# Reading a Nanobody Interface on a Sulfolobaceae DUF5622 Protein

The target is a DUF5622 domain-containing protein from Sulfolobaceae, and the binder is a nanobody of 125 residues. Nothing here was tested at the bench: the structures and the effects on binding are all computed.

Target sequence: MLKHGKYIYVDLGNKYLKVRVLKSRDENSPDRYVLTRFVTKYRPRNVEIVKLDNLPIEVRDKITNYFL

Starting nanobody: QVQLVESGGGSVQAGGSLRLSCAASGSLSDFLLVGWFRQAPGKEREGVAALLTKDGTTYYADSVKGRFTVSLDNAKNTVYLQMNSLKPEDTALYYCAATDELPINPLDREFWGYWGQGTQVTVSA

Predicted complex (target, then binder):
Amino acid sequence: MLKHGKYIYVDLGNKYLKVRVLKSRDENSPDRYVLTRFVTKYRPRNVEIVKLDNLPIEVRDKITNYFL
Amino acid sequence: QVQLVESGGGSVQAGGSLRLSCAASGSLSDFLLVGWFRQAPGKEREGVAALLTKDGTTYYADSVKGRFTVSLDNAKNTVYLQMNSLKPEDTALYYCAATDELPINPLDREFWGYWGQGTQVTVSA
Repeated sequence: MLKHGKYIYVDLGNKYLKVRVLKSRDENSPDRYVLTRFVTKYRPRNVEIVKLDNLPIEVRDKITNYFL
Repeated sequence: QVQLVESGGGSVQAGGSLRLSCAASGSLSDFLLVGWFRQAPGKEREGVAALLTKDGTTYYADSVKGRFTVSLDNAKNTVYLQMNSLKPEDTALYYCAATDELPINPLDREFWGYWGQGTQVTVSA
């Protein structure tokens, strides 16, 4: 079963969180970001990496509360 | 690959209580969220309650807050839904569910990928 959207990684400082981005949703909407369980300490290659501060506040708060 | 099996459904008069159980073939704590959805005839499947497996944080639909409680027993690998003060409007097929994703709205059905077959709850006036 194929999920729509693309994966990015969010730089958390000491680790990277895989996040699914729903391209059909508005760029400023927090609900375009779906957090996944996958975290790695290794910088991923050939994939977009974004800073935590570049995400909508609601998304940053969820990441901070659950993954930090 | 994981199987979810609900039990505990049945018929009850308004004001009564039921407890639903969901047993899993794999560890429920390996998911980000576990929880319950329901579908009444002619309606879309809607989120009822969800639980973050990491810390036990719960989320409820407004229609069930204060009446329903979701819980997870890791030792028994079972998620429960305690339903109190039941109303005829709670009549539905109740599904156990799990997901590896955490959307902004944890009760958004779109992001849940593992489902049981459902157990019927019928509440008579």

Residues are numbered sequentially along each chain, so the nanobody numbers follow no antibody scheme.

The target's site combines strand residues (R20, V34, L35), helix residues (P30, D31, E58, K62, Y66) and loop residues (K3, L22, R25, T36, R37). It is rich in positive charge, with greasy and aromatic patches between. In the starting model, CDR1 of the nanobody reaches R37 through the backbone of D30, while L32 packs against T36, R37 and Y66. In CDR2, L52 and K54 both meet Y66. CDR3 does the most: E101 forms a salt bridge with R20 and E110 one with R25, L102 pairs backbone to backbone with L35, I104 sits among P30, D31, E58, V59 and K62, and F111 covers L22 and V34.

Each variant is compared with the baseline, the best design so far.

## 1. D30W

Q: D30 lies in CDR1, beside the target's R37. What happens when this small acidic residue becomes a large aromatic one?

A: D30W is expected to be a much stronger binder, and it becomes the baseline. The backbone hydrogen bond from position 30 to R37 survives, and the tryptophan side chain now packs against R37 as well. Elsewhere, T53 gains a hydrogen bond to Y66. These additions look modest beside so large a predicted gain, so the contacts explain it only in part.

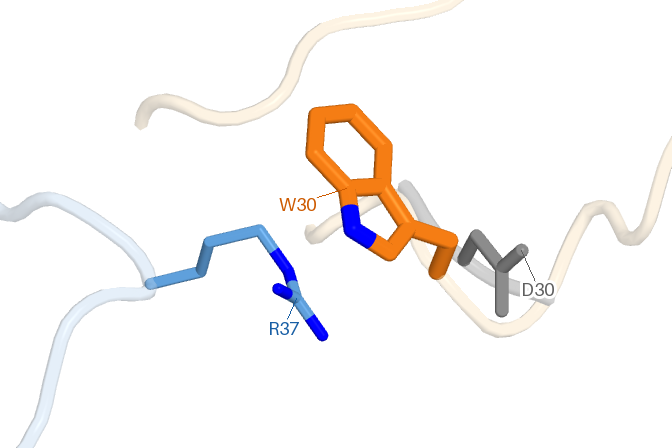
Close-up of D30W, with the old side chain in gray, the new one in orange and the target's R37 in blue. The close-ups each come from a single predicted structure, whose polar contacts are dashed; the text follows the consensus of the predictions, so the two can differ.

## 2. L52K

Q: L52, in CDR2, rests against the target's Y66. Can a lysine take its place?

A: By the score, L52K is far inferior, and the baseline stays as it was. K52 still touches Y66, and P103 and I104 even gain backbone hydrogen bonds to K62, so the contact list alone does not reveal the problem. A likely reason is polarity: a charged side chain replaces a greasy one against an aromatic ring.

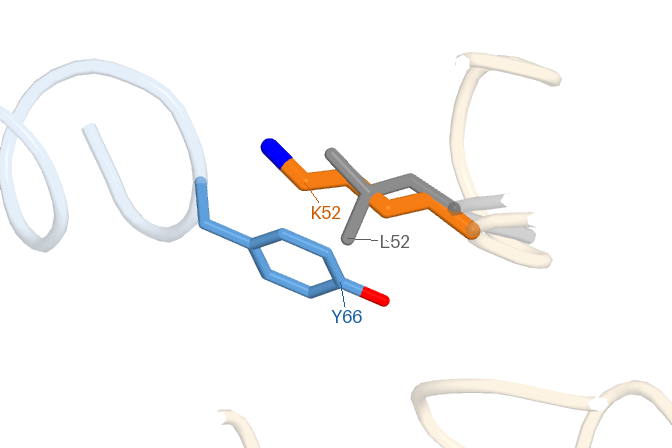
Close-up of L52K, with the target's Y66.

## 3. L32P/L52I

Q: This variant changes two loops at once. L32 in CDR1 packs on T36, R37 and Y66, and L52 in CDR2 packs on Y66. What do proline and isoleucine do there?

A: The pair is predicted to leave binding about where it was, so the baseline is kept. P32 loses T36 but holds R37 and Y66, and I52 still packs on Y66. Around them, D108 gains a salt bridge with R25 and T53 loses its bond to Y66. Perhaps the outcome is level because both new side chains remain nonpolar, though the pair cannot show what either does alone.

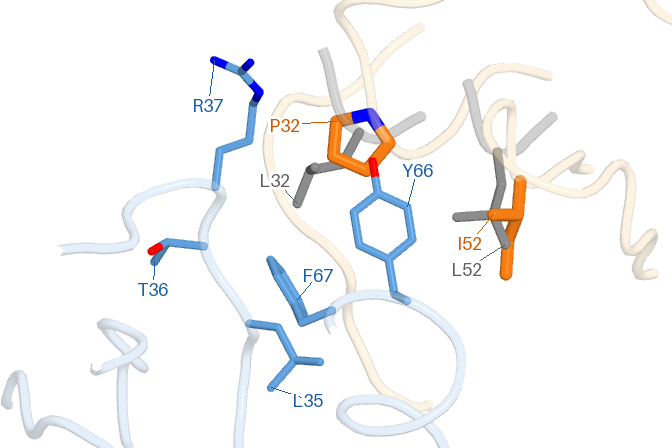
Close-up of L32P/L52I, with the target's L35, T36, R37, Y66 and F67.

## 4. E110Y/F111D

Q: Late in CDR3, E110 forms a salt bridge with R25 and its neighbor F111 packs on L22 and V34. What if the acid becomes aromatic and the aromatic becomes acidic?

A: This variant is expected to be a weaker binder than the baseline, which remains in place. Y110 only grazes L22 and R25, and D111 makes no more than marginal contact with its surroundings. D108 picks up a salt bridge with R25, yet I104 loses its packing on D31 and E58. The likely cost is a charge partner and a greasy contact given up together; which matters more is not separated.

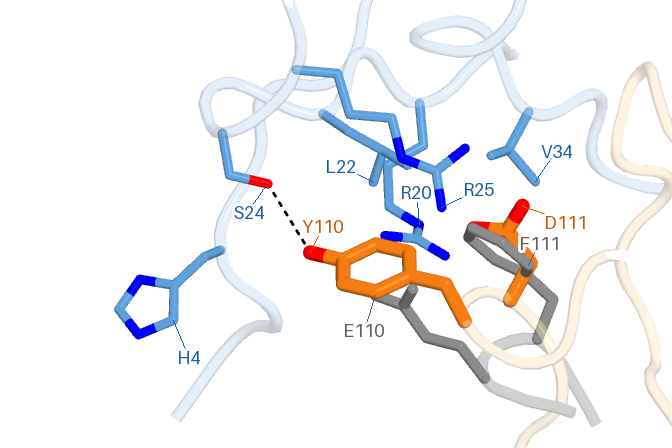
Close-up of E110Y/F111D, with the target's H4, R20, L22, S24, R25 and V34.

## 5. L32D/L102Q

Q: L32 packs on T36, R37 and Y66, while L102 in CDR3 packs on L35 and K62 and pairs with L35 through its backbone. Can both leucines turn polar?

A: Binding is predicted to diminish severely, and the baseline is unchanged. The model no longer settles on a dependable placement for the nanobody, so no new contacts can be read for D32 or Q102. Losing two greasy side chains at once is a plausible cause, but the shares of the two mutations stay unknown.

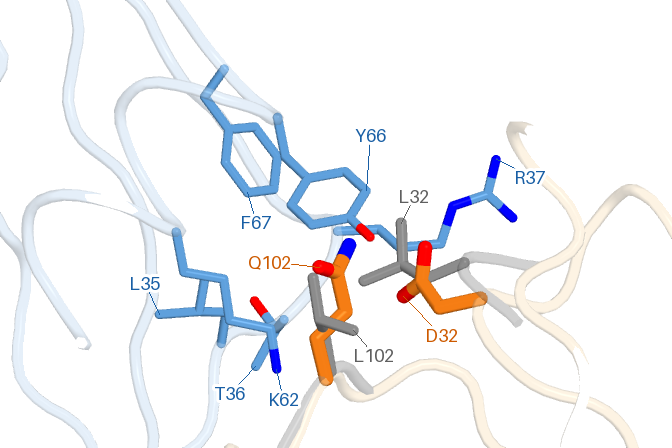
Close-up of L32D/L102Q, with the target's L35, T36, R37, K62, Y66 and F67.

## 6. L32W/L52I

Q: Positions 32 and 52 change together again, from the same two leucines. What does tryptophan at 32 do alongside isoleucine at 52?

A: The variant is superior by the score and becomes the baseline. W32 keeps T36, R37 and Y66, adds packing on L35 and F67, and its side chain hydrogen-bonds to the backbone of T36. I52 stays on Y66. Nearby, D55 now packs on and hydrogen-bonds to Y66, while T53 loses its bond there. The wider reach of the large aromatic ring probably helps, although L52I came with it and the credit is not isolated.

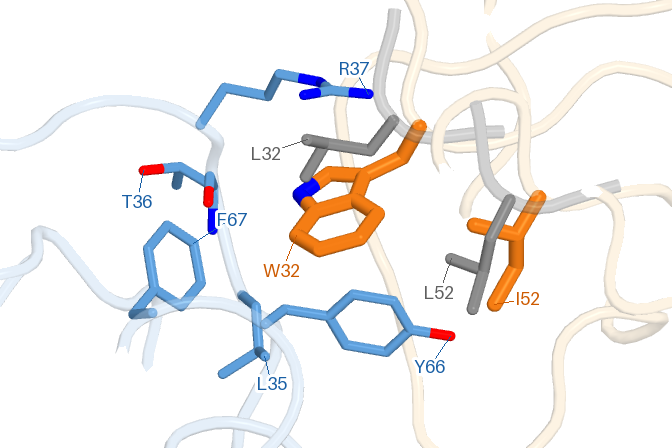
Close-up of L32W/L52I, with the target's L35, T36, R37, Y66 and F67.

## 7. F31W

Q: F31 sits between the two tryptophans of CDR1 and only brushes R37. Does a third tryptophan help?

A: F31W is predicted to weaken binding, so the baseline holds. W31 meets R37 as lightly as F31 did. Its neighbor W32 loses its packing on T36, while CDR3 gains a few contacts, including a salt bridge from D108 to R25. Crowding by the larger ring is possible, but the contacts do not settle the matter.

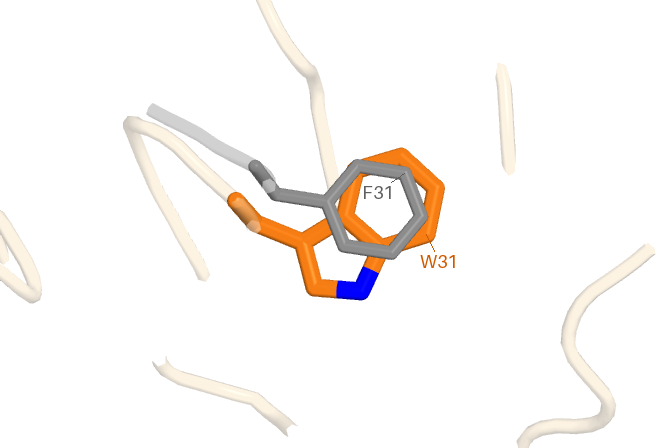
Close-up of F31W, where no target residue is close enough to be drawn.

## 8. F31L

Q: What if F31 shrinks to leucine instead?

A: No real change in binding is expected, and the baseline carries on. L31 gains a backbone hydrogen bond to R37, and K54 now packs on R37 too. Since the side chain at 31 did little against the target to begin with, a neutral result is unsurprising.

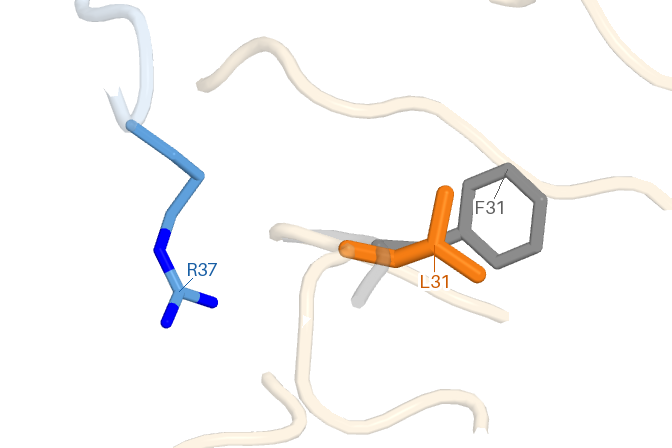
Close-up of F31L, with the target's R37.

## 9. T57I

Q: T57, at the end of CDR2, lies at the fringe of Y66. Would a greasier side chain grip better?

A: The score puts T57I level with the baseline, which is retained. I57 touches Y66 as faintly as T57 did, and no other contact shifts. Added greasiness probably counts for little where there is hardly any contact.

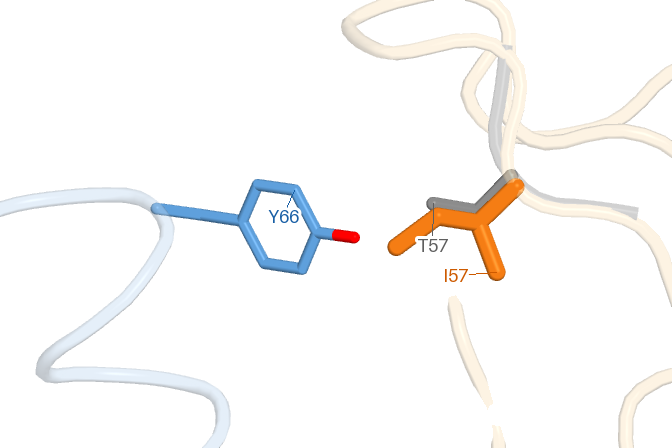
Close-up of T57I, with the target's Y66.

## 10. S29A

Q: S29 precedes the CDR1 residues that meet R37 and has only marginal contact with it. Is its hydroxyl group needed?

A: Apparently not: S29A is predicted to bind about as well as the baseline, which is not replaced. A29 sits just as loosely near R37, and the rest of the interface is unaltered. The lost hydroxyl had no recorded bond to the target.

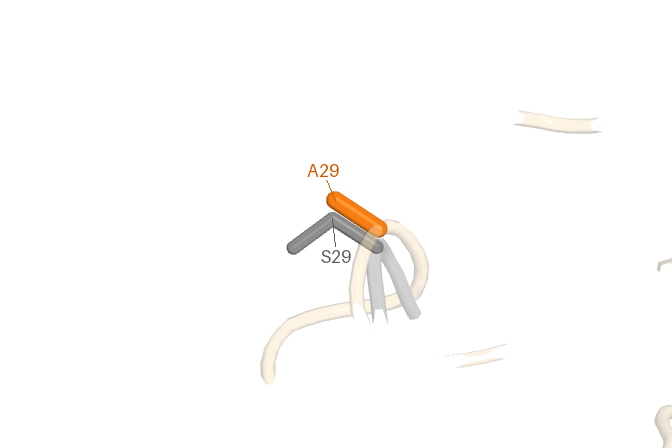
Close-up of S29A, where no target residue is close enough to be drawn.

## 11. D108Q

Q: D108 in CDR3 lies near R25 without a firm contact in the baseline. What does a neutral glutamine do?

A: Predicted binding is essentially the same, and the baseline stays. Q108 forms a hydrogen bond to R25, and L102, P103 and I104 gain packing on K62, V34 and V59. Against that, W32 loses T36 and I104 loses D31. The gains and losses may roughly cancel.

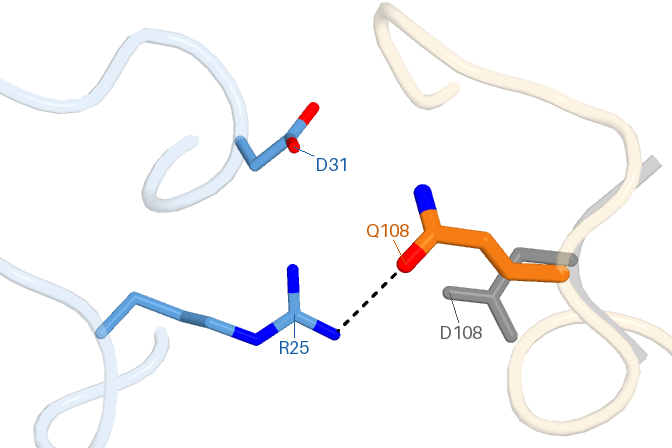
Close-up of D108Q, with the target's R25 and D31.

## 12. I104N

Q: I104, in CDR3, packs on P30 and D31 in the baseline. What happens if this greasy residue becomes a polar asparagine?

A: I104N is predicted to boost binding and becomes the baseline. N104 still packs on P30 and D31, and it adds a hydrogen bond to D31 and a backbone hydrogen bond to K62. A polar side chain plausibly suits the acidic D31 better than a greasy one does.

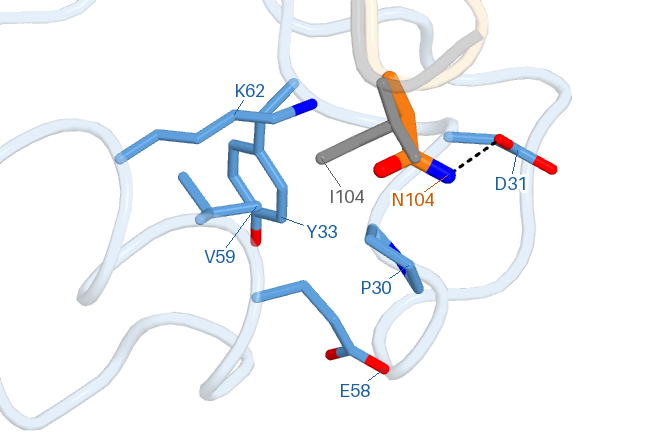
Close-up of I104N, with the target's P30, D31, Y33, E58, V59 and K62.

## 13. D100Y

Q: D100 opens the CDR3 contacts with a salt bridge to K3. Can tyrosine replace it?

A: D100Y is expected to be a weaker binder, and the baseline is kept. Y100 loses K3 and only skims L35, T36 and R37. The damage spreads: E101 loses K3, and E110 loses its salt bridge with R25. Removing a negative charge from beside a lysine is the likeliest reason.

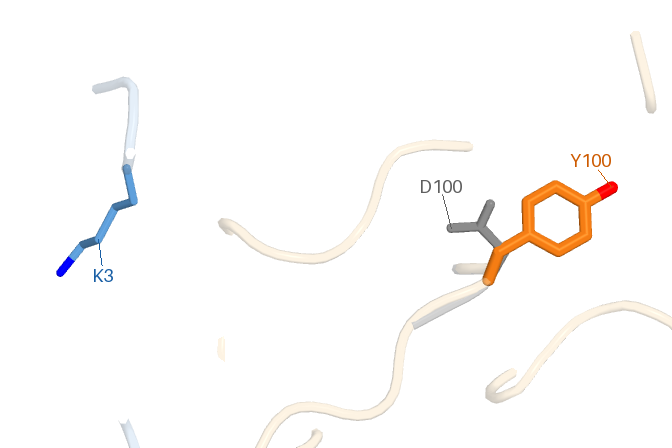
Close-up of D100Y, with the target's K3.

## 14. F31L

Q: The same mutation as before is tried on the newer baseline, where F31 makes a backbone hydrogen bond to R37. Does the new setting matter?

A: Not noticeably; the predicted strength is again about equal, and the baseline remains. L31 keeps the backbone bond to R37. S29 gains one as W30 loses its own, and W32 hydrogen-bonds to the backbone of L35. The contact at 31 comes from the backbone, which fits its tolerance of leucine.

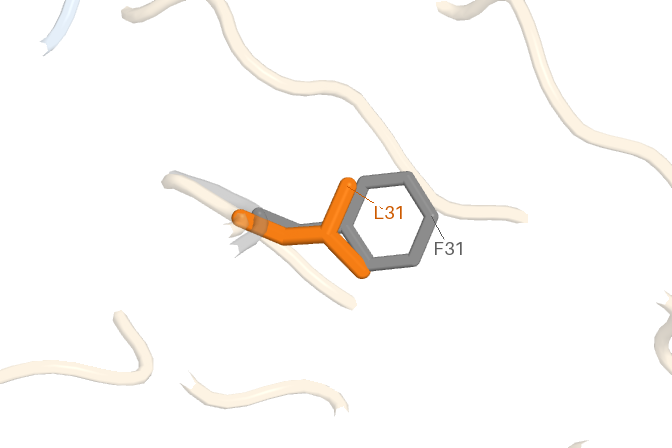
Close-up of F31L on the newer baseline, where no target residue is close enough to be drawn.

## 15. K54R

Q: In CDR2, the side chain of K54 hydrogen-bonds to the backbone of Y66 and packs on that residue. Will arginine do the same job?

A: It does, and K54R is neither superior nor inferior by the score, so the baseline stands. R54 preserves both contacts with Y66, though F31 loses its backbone bond to R37. Both side chains are long and positively charged, which probably explains the match.

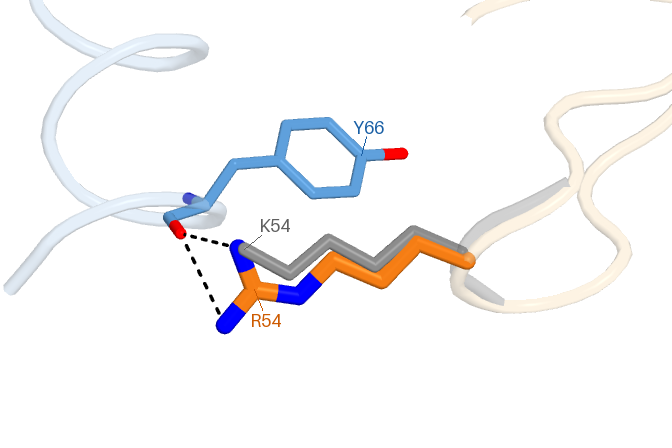
Close-up of K54R, with the target's Y66.

## 16. W30S

Q: In the baseline, W30 holds R37 through a backbone hydrogen bond. What if its large ring gives way to a small serine?

A: Little changes in the predicted binding, and the baseline is not replaced. S30 loses the hydrogen bond and barely meets R37. In this setting, then, neither the ring nor that bond seems essential.

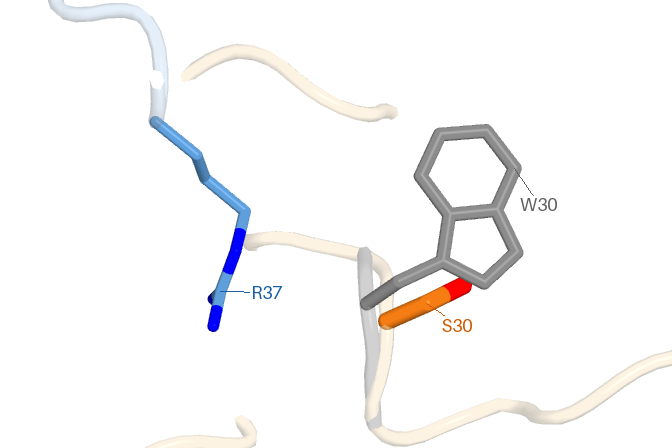
Close-up of W30S, with the target's R37.

## The final design

The best design overall is the I104N variant, which carries D30W/L32W/L52I/I104N relative to the start and is predicted to bind far better than it.

Final nanobody: QVQLVESGGGSVQAGGSLRLSCAASGSLSWFWLVGWFRQAPGKEREGVAALITKDGTTYYADSVKGRFTVSLDNAKNTVYLQMNSLKPEDTALYYCAATDELPNNPLDREFWGYWGQGTQVTVSA

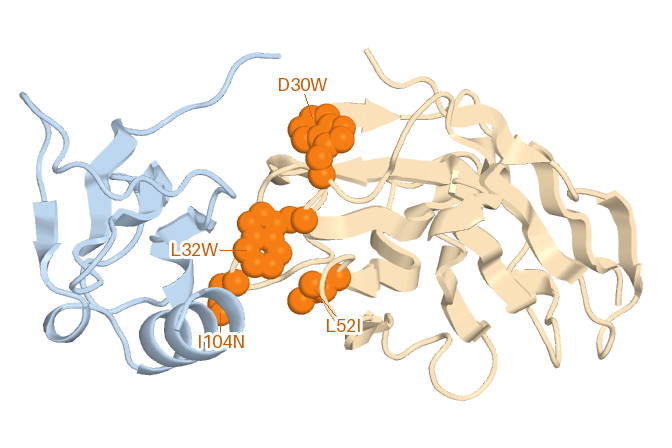
The whole final complex, with the target in pale blue, the binder in pale orange, and the side chains that differ from the start as orange spheres.

## What this target wants from a binder

The predictions favor a nonpolar CDR1 and CDR2 surface against L35, T36, R37, Y66 and F67. At position 32, a broad aromatic such as tryptophan looks best, proline is tolerated, and aspartate appeared only in a pair that failed badly. Position 52 accepts leucine or isoleucine against Y66, but not lysine. Position 54 suits a long, positively charged side chain, lysine or arginine.

CDR3 is expected to need acids facing the target's basic residues. D100 pairs with K3, and its loss is costly. E101 bridges K3 and R20 but was never varied, and E110 pairs with R25. The paired change at 110 and 111 also suggests keeping F111 over L22 and V34, without proving either residue's share. L102 likewise looks worth keeping greasy, on paired evidence only. Position 104 favors asparagine, which can bond with D31.

Other positions are more forgiving. Serine matches tryptophan at 30 in the final setting, so the large early gain there may owe as much to removing aspartate as to adding a ring. Position 31 takes phenylalanine or leucine, but tryptophan is predicted to hurt. Single changes at 29, 57 and 108 made little difference. The things to avoid are charge against Y66 at position 52 and the loss of acids that face K3.